Editing a minibinder against a Paenibacillus MarR-family regulator

The target, a DNA-binding transcriptional regulator of the MarR family from Paenibacillus, or possibly one domain of it: MGTLTFSIEKVILNYIVKLLTKWRGTDRMDQLQEENLPSIDSKQDALQEYLLHLPLPNTAFFIMVEATANLVAVSEKYWQSKGLNGARIRVLVEIAKDGGTMLPSVLAEKIGVTKANISLLLTPLERDGYIARAEHARDGRKTVISITDAGRTLLSGHLPGNREAVARQMDKLDEQEQHQLIILLQKLNMS

The starting design, a helical minibinder of 64 residues: GREQYEREYEAALEAAKQAFEDYVEAIRSGASDEDVRKAFQNWRTVAYALPGASQDLRREIRRE

A model of the two together, with the target as the first chain:
């Protein structure tokens, strides 16, 4: 109890609902549509038919989103089994990759959160002793975030297990398929 | 104590609600693709913090 499942599926569902609402025109034609609308069974059949027969690009998009959500869930289950959280682990990883010290504004940019929201990730890490705040070496008015020895130990103790758990899911694809997947996804990420 | 964990949970919950509303508003208002992406990334990351805050609070309650 108390674990709220974050899912890309909820974002997709909201998008589909908005698309279907706009497609059906329900906000603008209430009187006419109510009088001439098919039965409630017919409305459910039309929605089901739309959802089951998407064009190829849309089908590929939704399957890719679902596969990604499943892999993220595997990773997050690993962290939860250790009493940890993947978003917090990502913060530690980003700091460690940058030499162990980072400005909060730079960290917010790398993580992809607003400056106002970076504290949501930093507060519990500082409380648990995985990061510390310090004065900037050349500008004592600036604060930097540093990963502690405890934070480094946390990463080295758990990152290999997490990566192994995700890799086991990827073994459903053979090596050639994994290479092709990388190529295809890099192509999608090109500007 | 427990009160600190409750405050952290409430802050994470409020931030997740606000981040979602900001993302929906970016879509509805026709914001640039970059701004929509940034709003989505912010919401996803903040929402991922919420399970951790919930877990911390539950763990603290069990210790009492």
């Amino acid at each position: 109890m108390g674990t709220l499942t974050f899912s890309i599926e909820k974002v997709i569902l909201n998008y589909i609902v908005k698309l279907l609402t706009k497609w059906r025109g329900t906000d603008r034609m209430d009187q006419l549509q109510e009088e001439n609308l098919p039965s409630i069974d017919s409305k459910q059949d039309a929605l089901q038919e739309y959802l089951l027969h998407l064009p190829l690009p849309n089908t590929a998009f939704f399957i890719m989103v679902e596969a990604t959500a499943n892999l993220v869930a595997v990773s997050e289950k690993y962290w939860q089994s250790k009493g940890l959280n993947g978003a917090r682990i990502r913060v530690l990883v980003e700091i460690a990759k940058d030499g162990g010290t980072m400005l909060p504004s730079v960290l917010a940019e790398k993580i992809g959160v607003t400056k106002a929201n970076i504290s949501l990730l930093l507060t519990p890490l500082e409380r648990d002793g995985y990061i510390a705040r310090a004065e900037h070496a050349r500008d004592g008015r600036k604060t930097v975030i540093s990963i502690t020895d405890a934070g480094r130990t946390l990463l080295s103790g758990h990152l290999p297990g997490n990566r192994e758990a995700v890799a086991r899911q990827m073994d459903k694809l053979d090596e050639q398929e994994q290479h092709q997947l990388i190529i295809l996804l890099q192509k999608l990420n090109m500007s | 104590g427990r009160e600190q964990y409750e405050r952290e949970y409430e802050a994470a919950l409020e931030a997740a609600k606000q981040a979602f509303e900001d993302y929906v508003e970016a879509i509805r208002s026709g914001a640039s693709d970059e701004d929509v992406r940034k709003a989505f990334q912010n919401w996803r990351t903040v929402a991922y913090a919420l399970p951790g805050a919930s877990q911390d609070l539950r763990r603290e309650i069990r210790r009492e």

The site on the target is built from helices and loops. The helices supply Ala87, Val91, Ile111, Leu120 and Leu121, along with polar Asn117 and the basic Arg88, Arg90 and Arg127. The loops add Gly83, Asn85 and the stretch from Gly112 to Thr114, and the N-terminal helix lies nearby. All the structures and outcomes here come from modelling, and none has been checked by experiment. The starting design, which cannot be placed reliably on the target, is the first working design against which variants are compared.

1. W43F leaves predicted binding essentially unchanged. It shrinks an aromatic side chain in the binder's second helix, but neither version settles into a reliable pose, so there are no contacts to interpret. The edit is not kept.

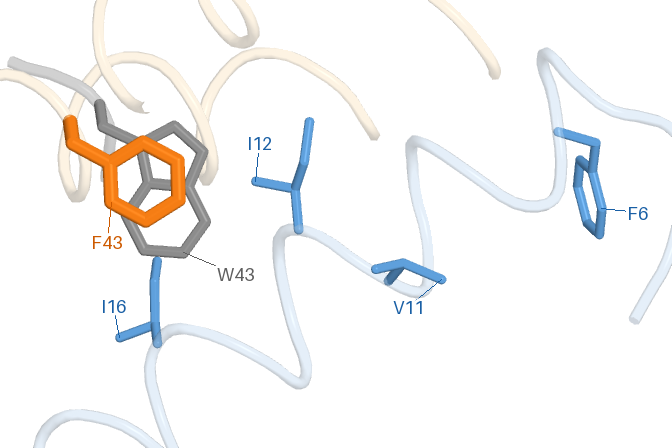
W43F near target Phe6, Val11, Ile12 and Ile16, with the old side chain in gray, the new one in orange and target residues in blue. Only one of the repeated predictions is pictured each time, with dashes for its possible hydrogen bonds; the discussion ignores those that don't recur across predictions.

2. Q41I/Q55Y is disfavored by the calculation. Two glutamines of the second helix become more hydrophobic, and the binder's placement is still uncertain. Nothing shows which edit is responsible, and both are dropped.

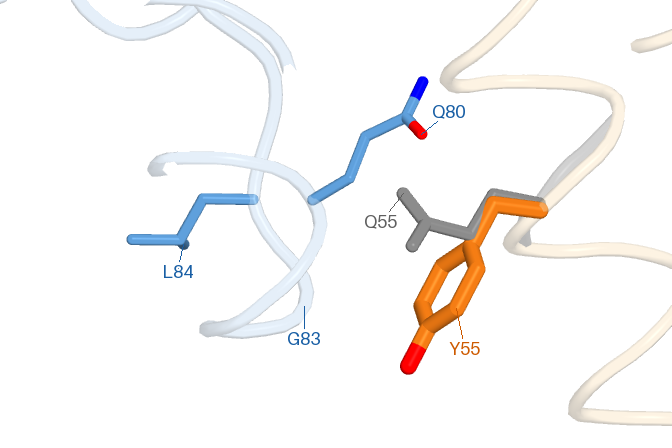
Q55Y with target Gln80, Gly83 and Leu84.

3. With T45W, predicted affinity rises, and the binder acquires a well-defined pose. The new tryptophan, in the second helix, lies against target Arg90, Val91, Ile111, Val113 and Leu121 and hydrogen bonds to the backbone of Ile111. An indole suits this spot, offering a broad face to the aliphatic side chains and an NH to a main-chain carbonyl. It probably provides an anchor that threonine is too small to supply. This variant becomes the working design.

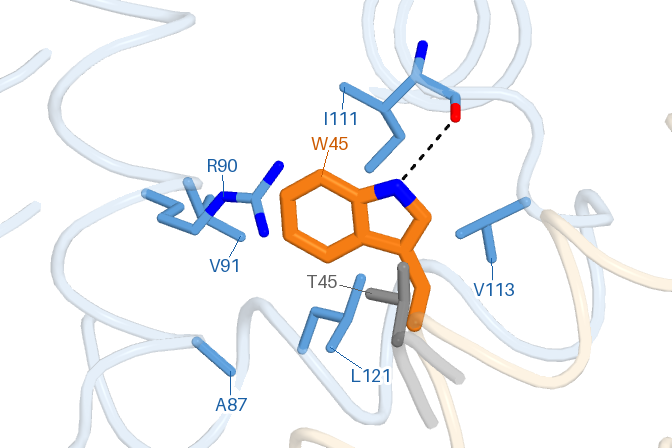
T45W among target Ala87, Arg90, Val91, Ile111, Val113 and Leu121.

4. N42R is predicted to destabilize the complex severely. Binder Asn42 sits against target Thr114, hydrogen bonding to its backbone and making a main-chain hydrogen bond with Gly112. With arginine, the pose is no longer dependable. A short amide can pair with a loop at close range, and the long, charged replacement presumably cannot fit the same space. Asn42 stays.

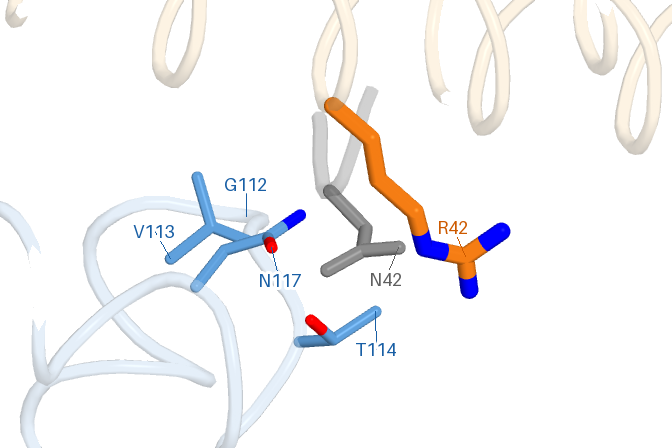
N42R beside target Gly112, Val113, Thr114 and Asn117.

5. Predicted binding is greatly improved by P51E. Binder Pro51 only grazes target Asn85, whereas the glutamate rests on Thr3 and hydrogen bonds to it. The pose adjusts, bringing binder Glu8 onto target Thr123, Asn42 onto Val113 and Trp45 onto Ala87. Proline lacks the amide hydrogen that a helix uses, so its removal may let the second helix seat better, and this could matter more than the new bond. The working design now carries T45W/P51E.

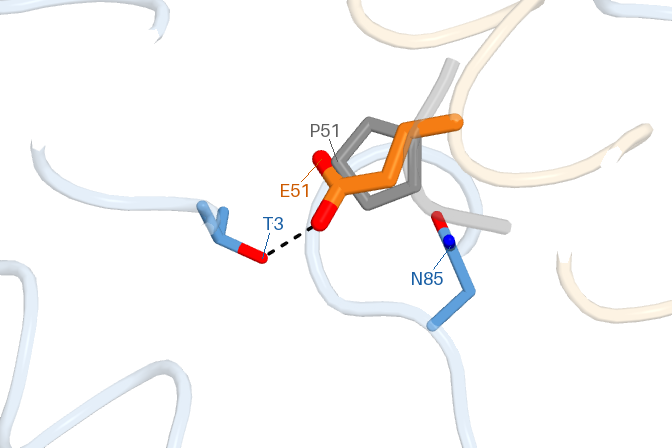
P51E with target Thr3 and Asn85.

6. For R44P/Y48F, predicted affinity falls steeply. Proline removes the unfavorable proximity of binder Arg44 to target Arg90 but makes no lasting contact itself. Phe48 still touches target Ala87 but not Arg90, both of which the tyrosine reaches. As the binder moves, Asn42 loses a hydrogen bond to target Asn117 and Val46 leaves Leu120. A helix-breaking proline next to Trp45 is the likelier culprit, though the edits are not separated. Neither is retained.

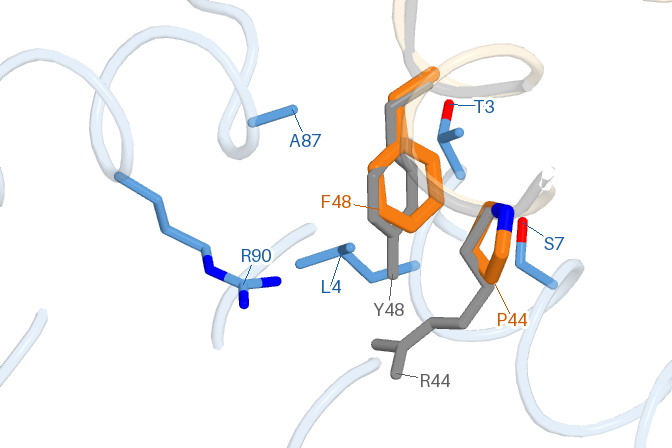
R44P/Y48F with target Thr3, Leu4, Ser7, Ala87 and Arg90.

7. A15Q/Q55Y is computed to be unfavorable. Locally, both residues gain contact. Gln15, in the binder's first helix, packs against target Asn117 and Leu120, which alanine only skims. Tyr55 exchanges a hydrogen bond to target Asn85 for bonds to the backbone of Gly83 and Leu84, and lies along that loop. But the pose changes, and although binder Gly52 gains a backbone bond to target Asn85, Glu8 comes off Thr123 and Trp45 off Ala87. The added bulk may be displacing the binder from a better fit. The working design stands.

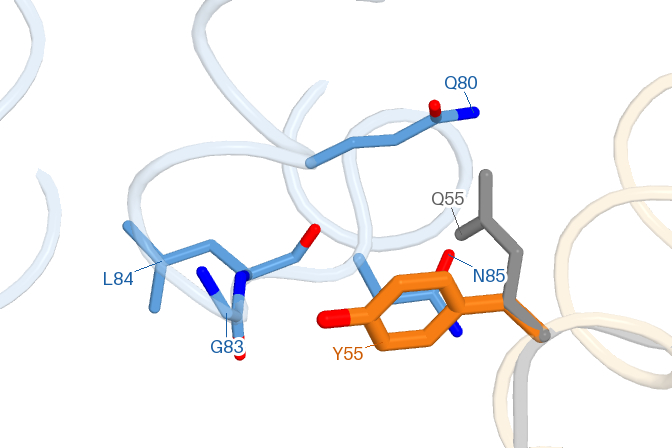
Q55Y with target Gln80, Gly83, Leu84 and Asn85, the old binder superposed on the new pose.

8. The calculation strongly disfavors A47P. Binder Ala47 rests on target Phe6, while the proline only brushes Leu4. In the altered pose, binder Trp45 loses target Val91 and Leu121, a loss not made good by a new backbone bond from Tyr48 to target Asn85 or by Arg44 moving away from Arg90. The proline probably distorts the helix that presents the tryptophan, and it is set aside.

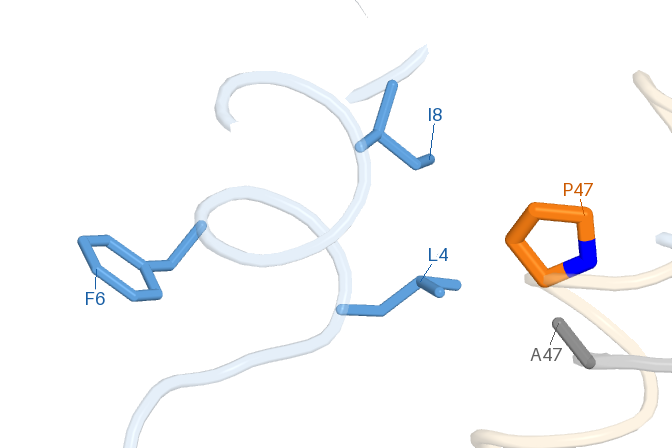
A47P near target Leu4, Phe6 and Ile8.

9. F20I makes no appreciable difference to predicted affinity. Phe20, in the binder's first helix, has no persistent partner on the target. After a shift in pose, the isoleucine meets target Ile16 and binder Lys17 meets Tyr15. These contacts with the target's N-terminal region seem to be worth little, and the edit is not adopted.

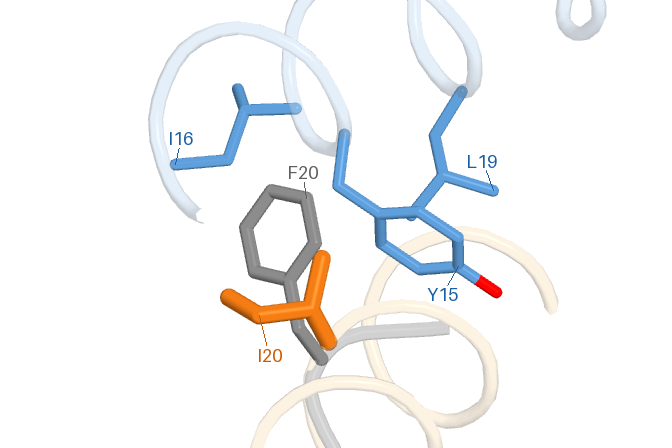
F20I with target Tyr15, Ile16 and Leu19, the old binder superposed on the new pose.

10. Predicted binding is about the same with F40L/E51Q. Leucine gives up the contact of binder Phe40 with target Lys10, and Gln51 lies on target Ile8 instead of bonding to Thr3. The binder repositions, with Asn42 gaining a hydrogen bond to target Thr114 and Arg44 drawing away from Arg90. Unless these effects cancel, neither the charge of Glu51 nor its bond to Thr3 is essential, which fits the idea that losing proline is the main benefit of P51E. The pair is not kept.

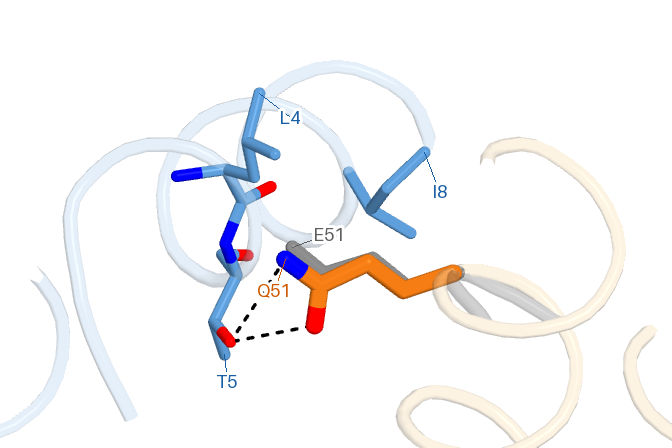
E51Q with target Leu4, Thr5 and Ile8, the old binder superposed on the new pose.

11. E8Y/Y48E is predicted to stabilize the complex. In the first helix, binder Glu8 touches target Thr123 and forms a salt bridge with Arg127. Tyrosine forfeits the bridge but spreads over Leu120, Thr123 and Pro124 and hydrogen bonds to the Leu120 backbone. Binder Glu48 keeps the contact with target Ala87 and pairs its charge with Arg90. In the new pose, binder Ala12 takes up contact with target Leu120 as Val46 leaves it, Asn42 bonds to Thr114, and Arg44 is no longer close to Arg90. Both edits make chemical sense, and their shares of the gain are unknown. Both join T45W/P51E in the working design.

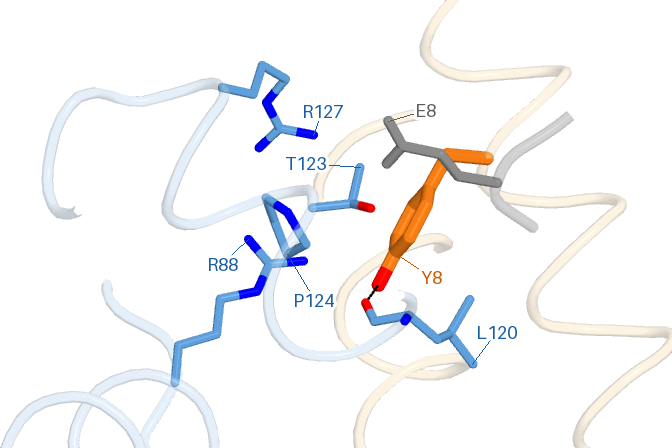
E8Y with target Arg88, Leu120, Thr123, Pro124 and Arg127.

12. F40Y is neutral in the calculation. Binder Phe40 makes only glancing contact with target Val11, and the tyrosine finds no steady partner, so its hydroxyl apparently has nothing to offer. Binder Trp45 picks up target Arg90 without evident benefit. Phe40 remains.

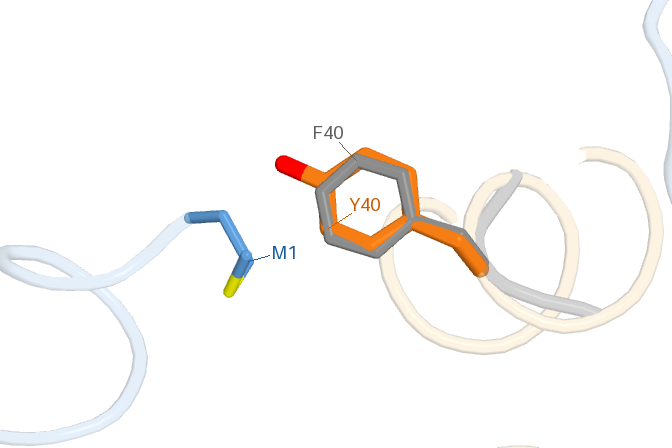
F40Y with target Met1, the old binder superposed on the new pose.

13. With A12L/A47T, predicted binding is reduced. Binder Leu12 touches target Leu120 just as alanine does, and position 47 is out of regular contact either way. The pose moves: binder Ala49 slides from target Leu120 to Leu121 and Asn42 loses a hydrogen bond to Thr114, while Trp45 gains Arg90 and Glu48 a backbone bond to Asn85. Leucine may crowd a close fit, or the beta-branched threonine may weaken the helix. Both edits are discarded.

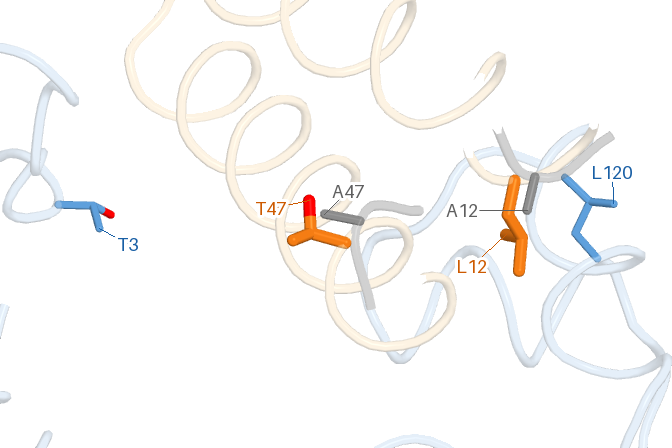
A12L/A47T with target Thr3 and Leu120.

14. Predicted affinity falls with W45Y/E51L. Tyr45 keeps target Ala87, Ile111, Val113 and Leu121, but lacks the tryptophan's contact with Val91 and its hydrogen bond to the Ile111 backbone. Leu51 packs on target Ile8, where glutamate only grazes Thr3. The binder shifts so that its Lys17 and Phe20 reach target Tyr15 and Ile16, but Asn42 loses its packing and a hydrogen bond at Thr114, and Arg44 returns toward Arg90. A poorer fit at the anchor is a plausible cause, although E51L may contribute. The working design is unchanged.

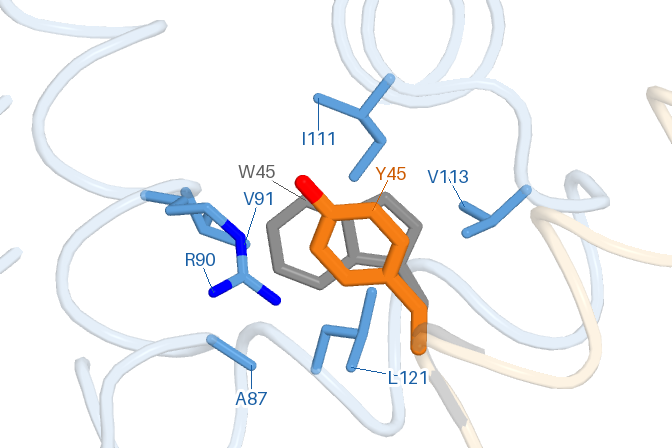
W45Y among target Ala87, Arg90, Val91, Ile111, Val113 and Leu121, the old binder superposed on the new pose.

15. E48A leaves predicted binding much as it was. The salt bridge to target Arg90 disappears, the pose shifts, and the alanine only lightly touches Asn85 and Ala87. The bridge therefore seems dispensable, perhaps because alanine's helix preference compensates. This suggests that the gain in variant 11 comes from Tyr8 or from removing Tyr48, more than from the charge pair. Glu48 is retained.

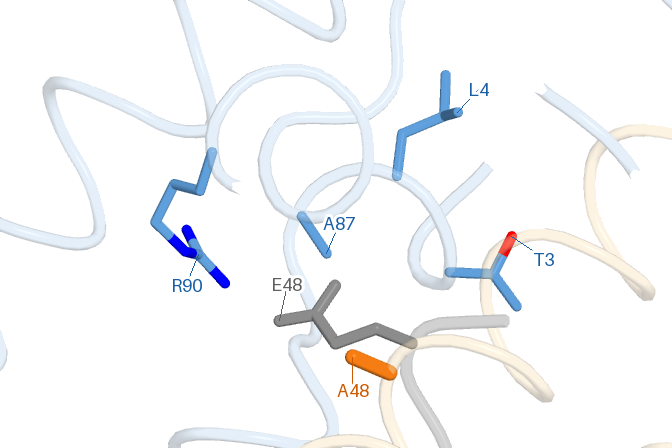
E48A with target Thr3, Leu4, Ala87 and Arg90.

16. A47Y is neither favored nor disfavored by the calculation. The tyrosine reaches target Phe6, while alanine has no stable contact in this pose. Position 47 evidently has room for a large ring, so the trouble with proline there is more likely its backbone than its size. The edit is not taken up.

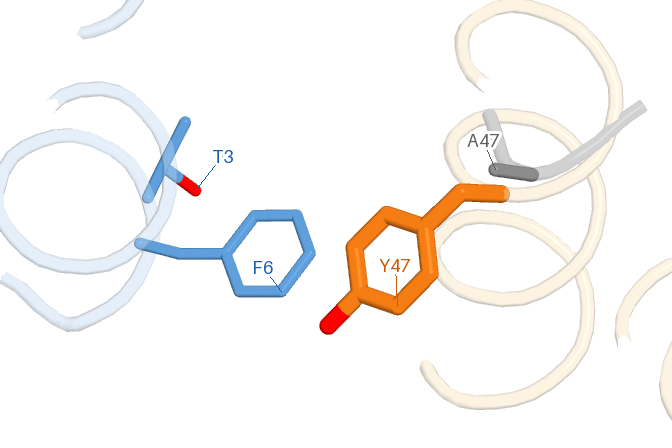
A47Y with target Thr3 and Phe6.

17. E48P/Q55F is computed to be highly unfavorable. Pro48 still touches target Ala87 but cannot pair with Arg90, and Phe55 loses the glutamine's faint contact with target Gln80 and Asn85. The pose changes, and although binder Trp45 gains target Arg90, Asn42 loses packing and a hydrogen bond at Thr114 and Ala49 leaves Leu120. Since alanine is tolerated at 48, the missing salt bridge is an unlikely explanation. Helix distortion by proline is more plausible, with Phe55 possibly adding to it. Neither edit is kept.

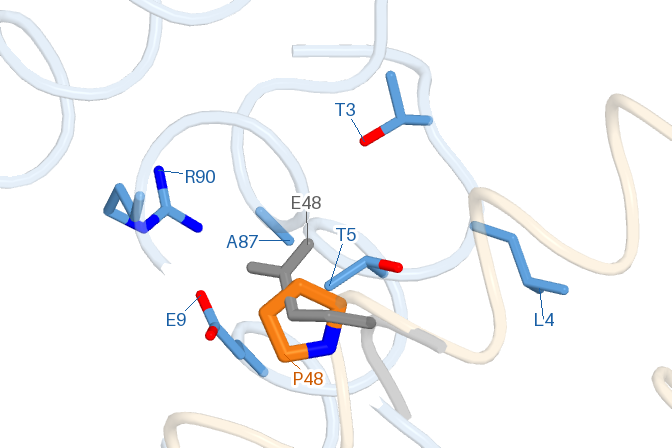
E48P with target Thr3, Leu4, Thr5, Glu9, Ala87 and Arg90.

18. G52Y lowers predicted affinity sharply. Binder Gly52 makes a backbone hydrogen bond to target Arg88. Tyrosine loses it, yet packs on Asn85, Ala87 and Arg88 and hydrogen bonds to Glu76 and the backbone of Gly86 and Ala87. These contacts do not explain the outcome. Glycine may allow a close approach or a backbone conformation that tyrosine can manage only with strain. Gly52 stays.

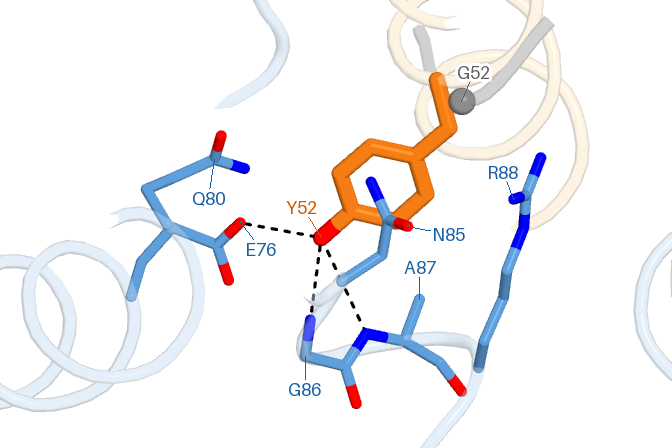
G52Y with target Glu76, Gln80, Asn85, Gly86, Ala87 and Arg88.

The best design overall is variant 11, which carries E8Y/T45W/Y48E/P51E: GREQYERYYEAALEAAKQAFEDYVEAIRSGASDEDVRKAFQNWRWVAEALEGASQDLRREIRRE

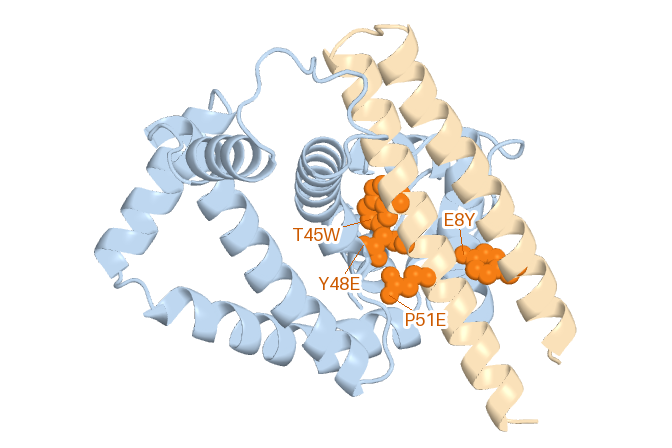
The final complex, with the target in pale blue, the binder in pale orange and the side chains that differ from the start as orange spheres.

This design has a confidently modelled interface and far better predicted binding than the start. At its center, the predictions favor tryptophan at binder position 45, covering target Ala87, Val91, Ile111, Val113 and Leu121 and bonding to the Ile111 backbone. Beside it they favor a short amide, Asn42, which hydrogen bonds with target Gly112, Thr114 and Asn117. A second patch, around target Leu120, Thr123 and Pro124, accepts the binder's Tyr8, with the small Ala12 and Ala49 against Leu120. Glycine is preferred at binder position 52, next to target Arg88.

The target's arginines are met by binder acids, Glu48 at Arg90 and the unvaried Asp56 at Arg88 and Arg127, though alanine does about as well at 48. Position 51 appears to take either glutamate or glutamine. Extra contact with the target's N-terminal region, from binder position 20 or 47, brings no predicted gain.

Above all, the predictions argue against proline in the second helix from position 44 to 51, arginine at 42 and a bulky ring at 52. Variants with an aromatic residue at 55 or larger side chains at 12 or 15 also fare worse, though always alongside another edit. Added contacts are a poor guide on this target, and the calculations favor an undistorted helix that holds Trp45 and Asn42 in place.